Biochemist: The target is bacterial 7,8-dihydroneopterin aldolase: MEPGSQDRISVRGMLFLARHGVNLDERLEPQPFEIDVDLHKNLSGASASDELADTIDYSALFSLVGTIVEGQSFRLIESLAAAIADAVLAETDATAVDVRVRKPRAPLPGPFETVEVAIHRDRAE

The starting binder is this nanobody: QLQLVESGGGLVQAGGSMRLSCAASRNIKSYSLGWHRQAPGKQRELVAKIVLRYTYYADSVKGRFTISRDNTKNTVYLQMNSLKVEDTAVYYCAAYSLKRNEEYWGQGTQVTVSS

In silico complex, binder last:
């Protein structure tokens, strides 16, 4: 395995109030969604240079994710996860991204802790 | 350096419409684009933003304002309908690229909504 091939930057537990779901009340009333993003990127350059330009700005990443989560109203959290992954790959130089979306208030018929969708996307070609 | 110049502001009656334009000095295809506003005595707030094909609107303008872009003209627009006195502010165009760690701002254009 090559040096840096397992490197990643993660922002985990990003909490937003948003309107995603198939039910009408879910599209009208905000509920919590928790987002994790793992960006895959060789960090050897940044760790050697100590330059901000050689890494990814965590604050800007948080804002990007919030723009997608708060600006859209998807029926499926799979669609939300895909939209976040699309935006991250377009806006960063990450080679791949993992996105996890948790919906703890999902309308299930019994007790549970959360519903989670997790996706992985590689940069094409 | 990317330069942004807003235009289209002015005086408008409540209930009216106005379109702001923001001309960029070079290609904006790879940038996220937004409009912010600052009313007197208030902090600047994000009004609308485009990231890829996805848009965001502040709750106060949702359904009334539309952000759009024309990459062939290097221009971003804000269509403002059903204007309210509360929409009175200086409106700023912004462009941002996380990949390039860049953020650019226009000088702003005044929008005044009279009752």
């Amino acid at each position: 395995m090559e040096p840096g091939s397992q490197d990643r930057i993660s922002v985990r537990g990003m909490l937003f109030l948003a309107r995603h779901g198939v039910n009408l009340d879910e599209r009208l009333e905000p509920q919590p969604f928790e987002i994790d993003v793992d960006l895959h990127k060789n960090l050897s350059g940044a760790s050697a240079s100590d330059e901000l330009a050689d890494t990814i700005d965590y604050s800007a990443l948080f804002s990007l994710v919030g723009t997608i989560v708060e600006g859209q109203s998807f029926r499926l959290i799979e669609s939300l996860a895909a939209a976040i992954a699309d935006a991250v790959l377009a806006e960063t130089d990450a080679t791949a991204v993992d996105v996890r979306v948790r919906k703890p208030r999902a309308p299930l018929p019994g007790p549970f802790e959360t519903v989670e969708v997790a996706i992985h996307r590689d940069r094409a070609e | 350096q990317l330069q942004l110049v807003e235009s289209g502001g002015g005086l408008v009656q409540a209930g009216g419409s106005m379109r702001l334009s923001c001309a960029a000095s070079r290609n904006i295809k790879s940038y996220s684009l937004g409009w912010h506003r600052q009313a007197p005595g208030k902090q600047r707030e994000l009004v609308a933003k485009i990231v890829l094909r996805y848009t965001y609107y502040a709750d106060s303008v949702k359904g009334r304002f539309t952000i759009s872009r024309d990459n062939t003209k290097n221009t971003v627009y804000l269509q403002m309908n059903s204007l309210k006195v509360e929409d009175t502010a200086v409106y700023y165009c912004a462009a941002y690229s996380l990949k390039r760690n860049e953020e650019y701002w226009g000088q702003g254009t005044q929008v005044t909504v009279s009752s």

Structural biologist: All the structures are modeled, and the changes in binding are estimates drawn from them, with no experimental test.

Biochemist: Numbering sequentially along each chain, what does Val51→Pro in the binder's CDR2 do?

Structural biologist: It is predicted to weaken binding greatly. Val51 rests against the target's helical residues Leu64, Ile68, Ala87 and Glu91, while the proline variant cannot be placed reliably on the target. Proline restricts the backbone and lacks an amide hydrogen, so it may distort CDR2.

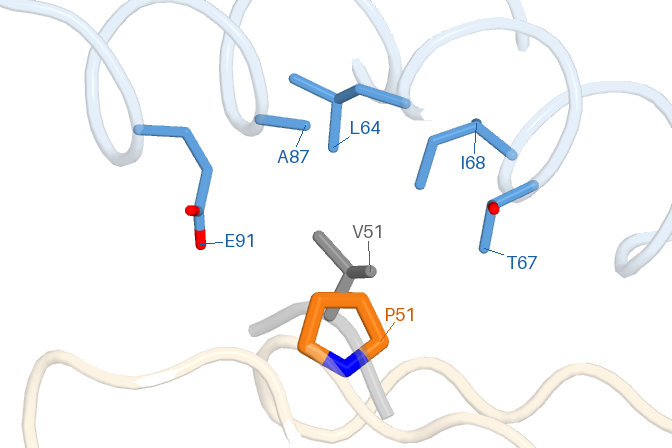
Val51→Pro overlaid on the earlier pose, with the old side chain gray, the new one orange, and target residues including Leu64, Ile68 and Glu91 blue. Only one of the repeated predictions is pictured each time, with dashes for its possible hydrogen bonds; only those that persist from model to model count as bonds in the text.

Biochemist: What about Asn101→Leu in CDR3?

Structural biologist: Predicted binding is much weaker. Asn101 only grazes the target's Leu52 and Asp57, and with leucine no convincing complex emerges. Such light contacts do not explain so large a loss.

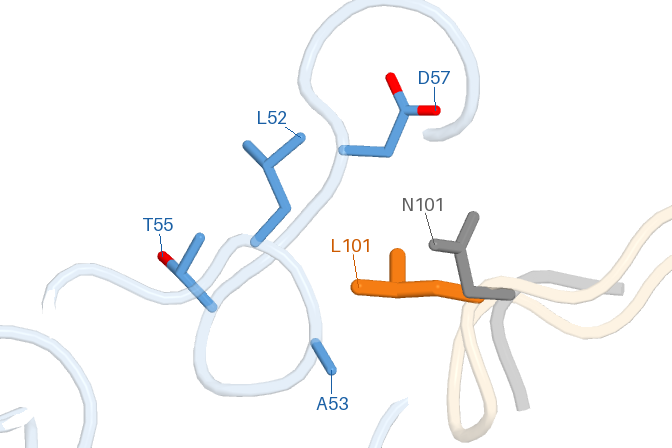
Asn101→Leu near the target's Leu52 and Asp57.

Biochemist: How does Tyr54→His in CDR2 fare?

Structural biologist: It is expected to weaken binding sharply. The tyrosine lies against the target's Ile68, Gln72 and Ala83 and hydrogen-bonds to Asp86. The variant's placement is uncertain, but histidine's smaller, more polar ring probably covers that patch less well.

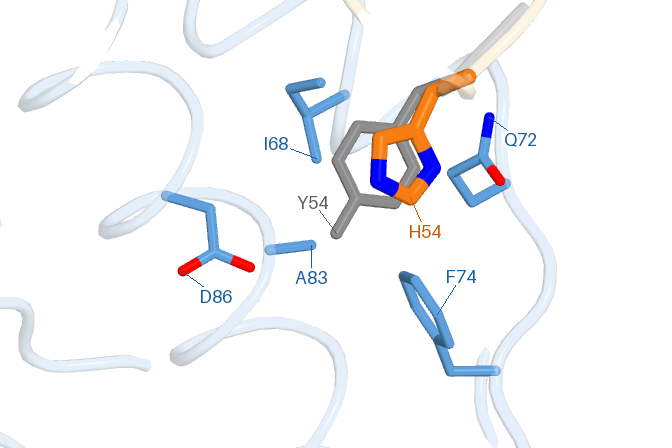
Tyr54→His overlaid on the earlier pose, beside the target's Ile68, Gln72, Ala83 and Asp86.

Biochemist: And next door, Arg53→Tyr?

Structural biologist: That is predicted to weaken binding. Arg53 forms a salt bridge with the target's Asp86, which a neutral tyrosine cannot do. This may account for the loss, though there is no dependable model of the new contacts.

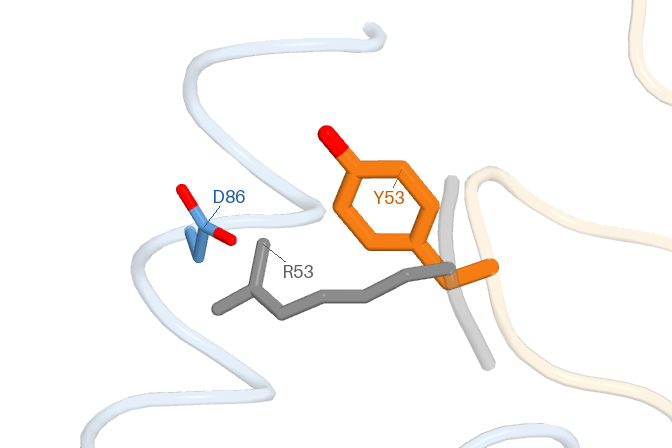
Arg53→Tyr with the target's Asp86.

Biochemist: What happens with Lys99→Gln in CDR3?

Structural biologist: Binding is predicted to weaken substantially. Lys99 makes a backbone-to-backbone hydrogen bond with the target's Glu91 and leans on Thr92, though it also sits near the target's positive Arg123. Glutamine would remove that repulsion, yet the variant finds no clear binding position. Lysine's charge may be useful overall near the acidic Glu91.

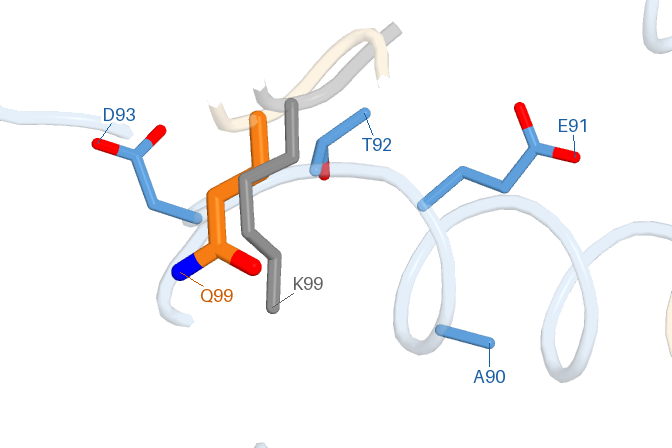
Lys99→Gln beside the target's Glu91 and Thr92.

Biochemist: And Ser32→Asp in CDR1?

Structural biologist: The prediction is far weaker binding, so the starting sequence remains the best design so far. Ser32 hydrogen-bonds to the target's Glu91. The variant's arrangement is unresolved, but aspartate would plausibly put one negative charge against another.

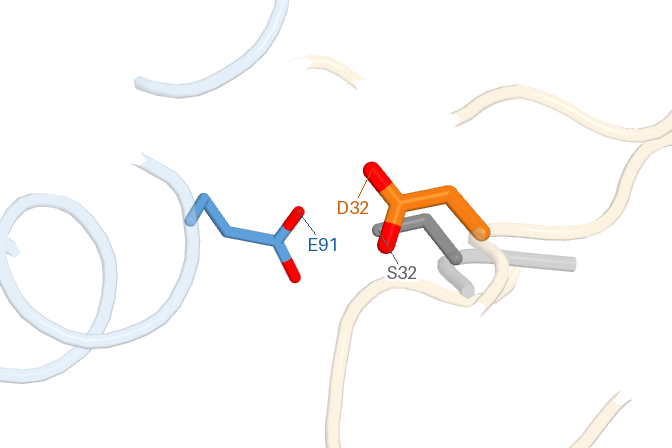
Ser32→Asp with the target's Glu91.

Biochemist: What does Leu98→Met do in CDR3?

Structural biologist: It is predicted to strengthen binding, and the mutation is carried forward. Leucine contacts the target's Ala60, Glu91 and Thr92. Methionine keeps those and also reaches Leu61 and Leu64. Its longer, unbranched side chain seems to fit further along this hydrophobic helix surface.

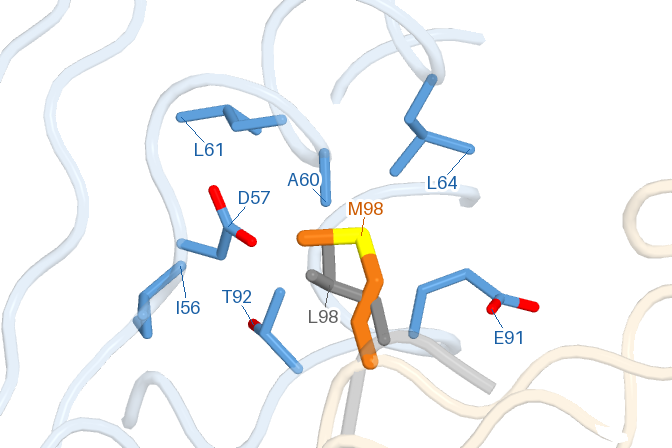
Leu98→Met among the target's Ala60, Leu61, Leu64, Glu91 and Thr92.

Biochemist: From there, what about Met98→Tyr?

Structural biologist: Modeled binding weakens, so methionine stays. Tyrosine still meets the target's Ala60, Leu64 and Glu91 but loses Leu61 and Thr92, and a new contact between binder Val51 and target Thr67 does not make up for it. A rigid ring probably follows this surface less closely than a flexible chain.

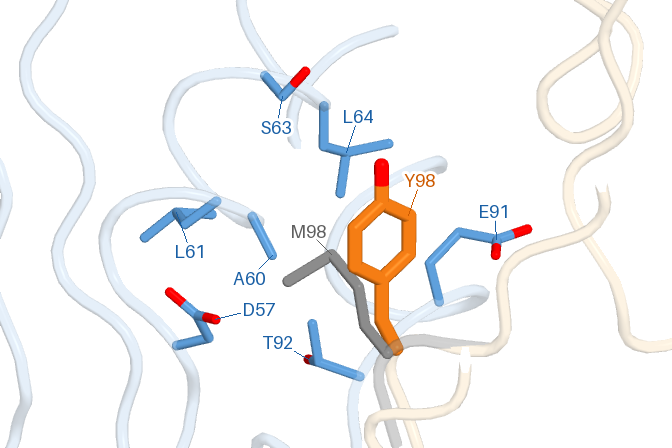
Met98→Tyr with the target's Ala60, Leu61, Leu64, Glu91 and Thr92.

Biochemist: Back in CDR2, how does Val51→Asn compare?

Structural biologist: It is predicted to weaken binding severely. In the best design so far, valine touches the target's Leu64, Ile68 and Glu91, whereas asparagine gives no trustworthy complex. Its short polar side chain may sacrifice hydrophobic contact without reaching a hydrogen-bond partner.

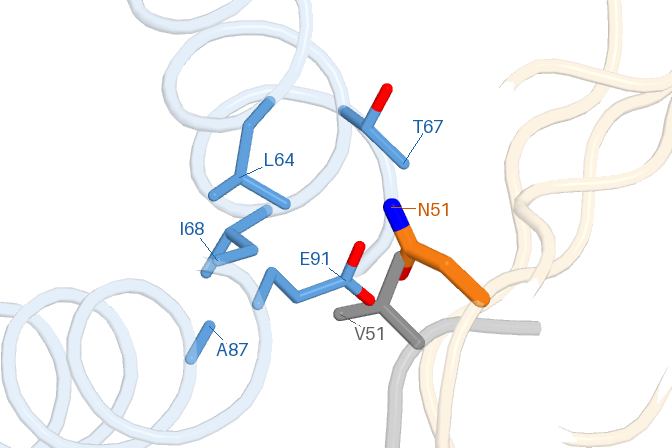
Val51→Asn near the target's Leu64, Ile68 and Glu91.

Biochemist: And Val51→Gln?

Structural biologist: This is predicted to strengthen binding, and Gln51 joins Met98 in the best design so far. Glutamine keeps contact with the target's Leu64, gives up Ile68 and hydrogen-bonds to Glu91. Being a methylene longer than asparagine may let its amide reach that partner.

The surrounding contacts shift too. Binder Lys49 gains a hydrogen bond to target Thr67, and binder Leu52 trades contact with target Asp86 for Glu91. The binder's Ser32 loses its hydrogen bond to Glu91, and its Arg53 loses the salt bridge to Asp86, so the benefit may reflect the whole rearrangement.

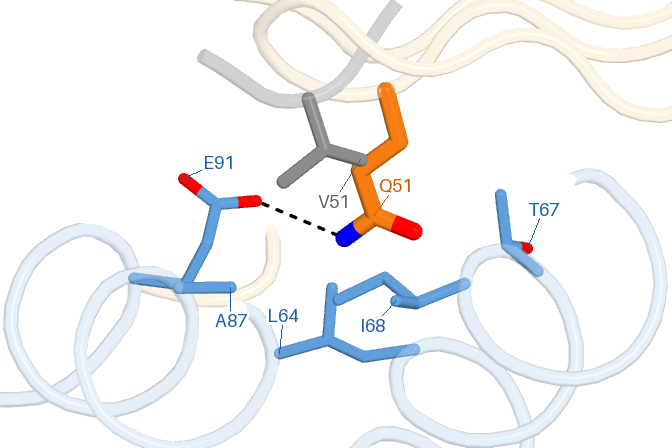
Val51→Gln near the target's Leu64, Thr67, Ile68 and Glu91.

Biochemist: What is the effect of Tyr56→Leu, also in CDR2?

Structural biologist: Predicted binding strengthens, and Leu56 is kept alongside Gln51 and Met98. Both side chains sit against Thr67 and Glu70 on a target helix, so the contacts alone do not explain the gain. Leucine may simply fit there more comfortably than the bulkier ring.

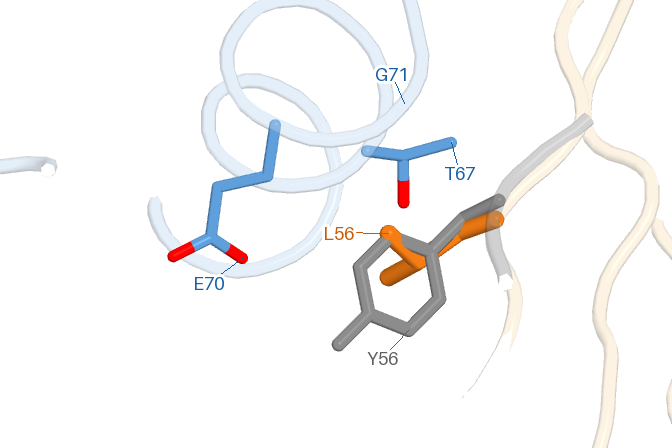
Tyr56→Leu beside the target's Thr67, Glu70 and Gly71.

Biochemist: How about Met98→Thr in that design?

Structural biologist: It is expected to weaken binding greatly. Threonine retains the target's Ala60 and hydrogen-bonds to the backbone of Glu91, but loses Leu61, Leu64 and Thr92. The added polar bond apparently cannot replace methionine's hydrophobic reach.

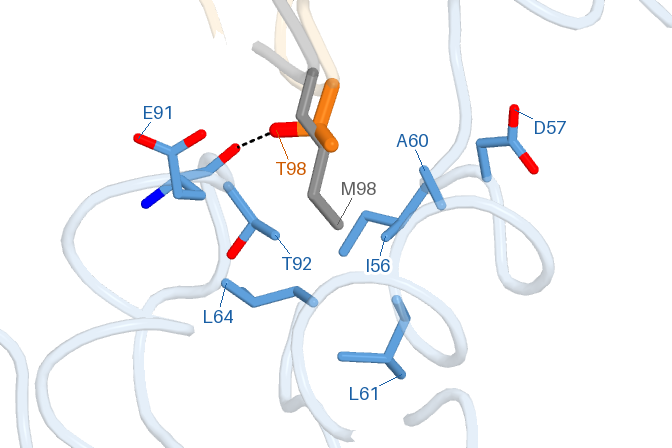
Met98→Thr among the target's Ala60, Leu61, Leu64 and Glu91.

Biochemist: What does Lys49→Glu do in CDR2?

Structural biologist: Binding is predicted to become far weaker. Lys49 hydrogen-bonds to the target's Thr67, and with glutamate the binder has no well-defined position. Glutamate is shorter, opposite in charge and unable to donate that bond, any of which could matter.

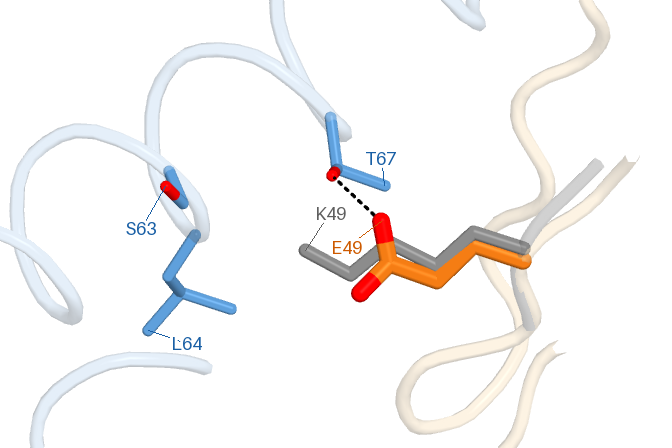
Lys49→Glu near the target's Ser63, Leu64 and Thr67.

Biochemist: And the same substitution in CDR3, Lys99→Glu?

Structural biologist: That is predicted to weaken binding. In the best design so far, Lys99 lies against the target's Glu91, and their backbones are hydrogen-bonded. Glutamate loses the bond and only brushes Glu91. Repulsion could contribute, but neutral glutamine also fares poorly here, so losing lysine itself seems to matter.

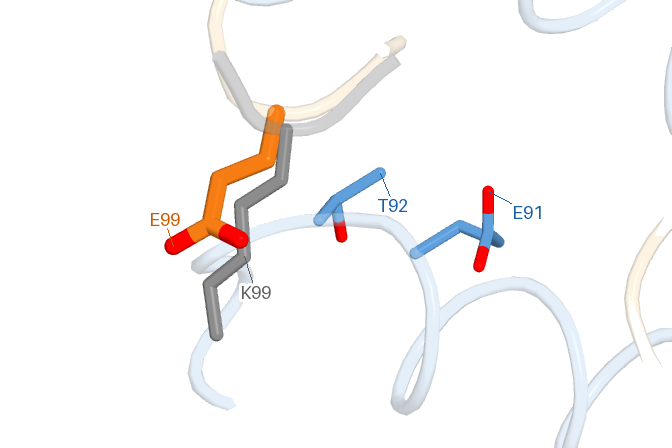
Lys99→Glu beside the target's Glu91 and Thr92.

Biochemist: What about Lys99→Thr?

Structural biologist: It too weakens predicted binding. Threonine loses the backbone hydrogen bond and hardly meets the target's Glu91. Binder Tyr96 gains a hydrogen bond to target Asp57 and contact with Ala60, and binder Asn101 bonds to the backbone of target Leu52, but Met98 loses the target's Leu61. CDR3 appears to settle differently, with new contacts worth less than the old.

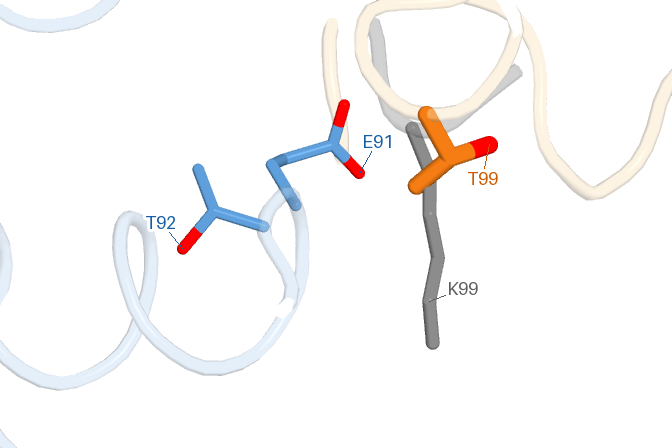
Lys99→Thr beside the target's Glu91 and Thr92.

Biochemist: How does Met98→Tyr fare now that Gln51 and Leu56 are present?

Structural biologist: Here it is predicted to weaken binding drastically. Methionine spans the target's Ala60, Leu61, Leu64, Glu91 and Thr92, and this time tyrosine yields no credible complex. The rearranged interface may be less able to accommodate the ring.

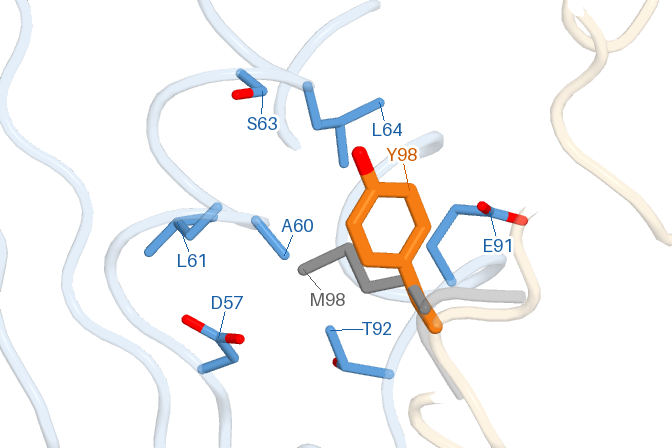
Met98→Tyr overlaid on the earlier pose, with the target's Ala60, Leu61, Leu64 and Glu91.

Biochemist: And Met98→Lys?

Structural biologist: Much weaker binding is predicted, with no reliable placement for the variant. Lysine is long and flexible like methionine, but it would bring a charge to where methionine meets the target's Leu61 and Leu64. The site seems to need nonpolar character as well as length.

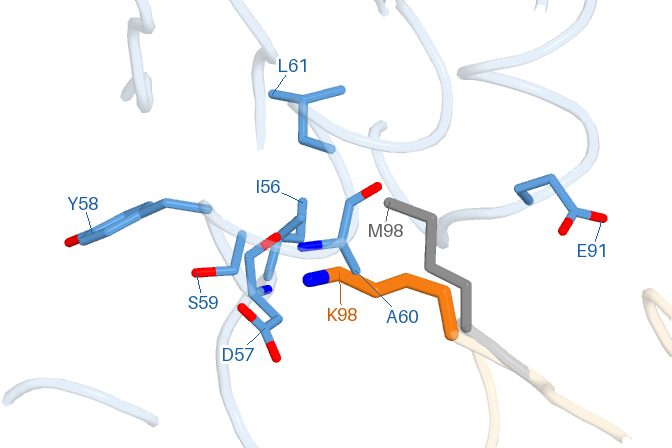
Met98→Lys overlaid on the earlier pose, near the target's Asp57, Ala60, Leu61 and Glu91.

Biochemist: What happens with Leu56→Thr in CDR2?

Structural biologist: It is predicted to weaken binding considerably. Leucine rests on the target's Thr67 and Glu70, whereas threonine just skims Thr67. Binder Tyr54 also loses the target's Gln72 and Ala83, and binder Thr55 loses its backbone hydrogen bond to Gln72. Added contact from Lys49 to target Thr67 and a hydrogen bond from Arg53 to target Gln72 do not compensate. A larger side chain at 56 may help seat this whole stretch of CDR2.

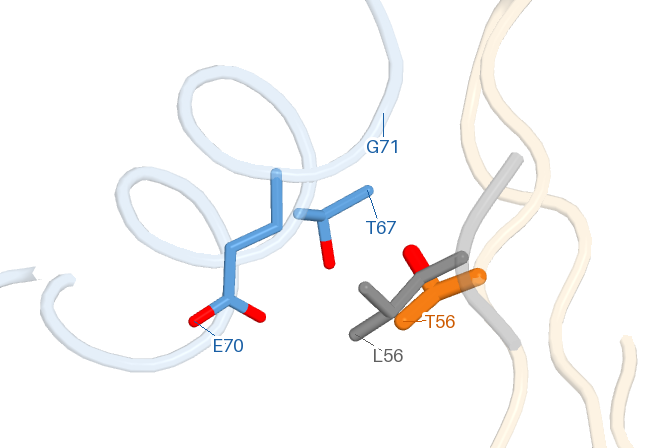
Leu56→Thr beside the target's Thr67, Glu70 and Gly71.

Biochemist: And Lys49→Gln?

Structural biologist: The expected effect is weaker binding, so lysine stays. Glutamine still hydrogen-bonds to the target's Thr67, while binder Met98 loses target Leu64 and binder Tyr96 gains target Ala60. Keeping the bond may be why it costs less than glutamate, but lysine's length or charge seems to add something more.

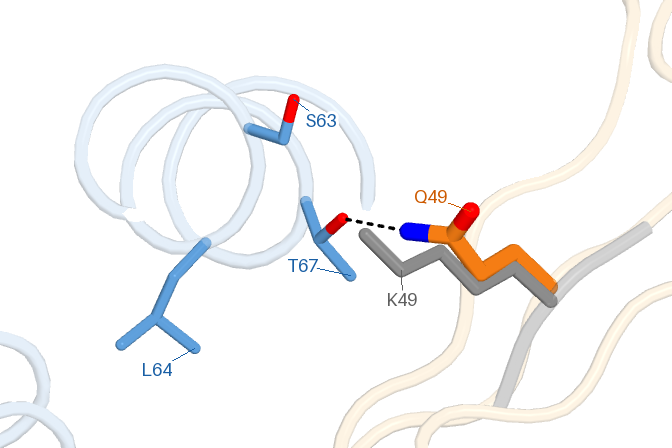
Lys49→Gln near the target's Ser63, Leu64 and Thr67.

Biochemist: Which variant ranks highest overall?

Structural biologist: The one carrying Val51→Gln/Tyr56→Leu/Leu98→Met. It is predicted to bind far more strongly than the start, and its interface is modeled with confidence.

Its sequence is: QLQLVESGGGLVQAGGSMRLSCAASRNIKSYSLGWHRQAPGKQRELVAKIQLRYTLYADSVKGRFTISRDNTKNTVYLQMNSLKVEDTAVYYCAAYSMKRNEEYWGQGTQVTVSS

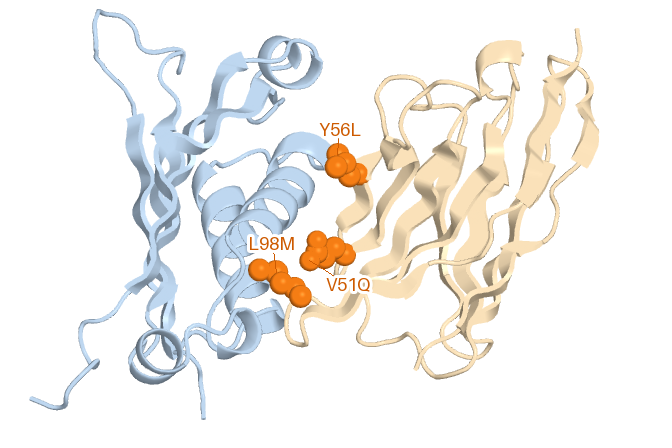
The whole final complex, with the target pale blue, the binder pale orange, and the side chains of Val51→Gln/Tyr56→Leu/Leu98→Met as orange spheres.

Biochemist: So what does this target want from a binder?

Structural biologist: The predictions favor CDR2 and CDR3 covering a largely helical, partly hydrophobic surface, with hydrogen bonds to the target's Thr67, Gln72 and Glu91. In CDR3, position 98 does best with a long, flexible, nonpolar methionine that reaches the target's Leu61 and Leu64, and position 99 with lysine, whose backbone pairs with that of Glu91.

In CDR2, they favor lysine at 49 to bond with target Thr67 and glutamine at 51 to reach Glu91. Tyrosine at 54 covers the target's Ile68, Gln72 and Ala83, binder Thr55 adds a backbone hydrogen bond to Gln72, and leucine at 56 supplies nonpolar bulk against Thr67 and Glu70.

They argue against proline or asparagine at 51, histidine at 54, threonine at 56, and tyrosine, threonine or lysine at 98, as well as the acidic and neutral polar replacements for Lys49 and Lys99. In the starting design, they also disfavor aspartate at 32, tyrosine at 53 and leucine at 101. Above all, they favor keeping close hydrophobic contact around binder positions 54, 56 and 98, since variants that give it up rank lower even when they gain a hydrogen bond.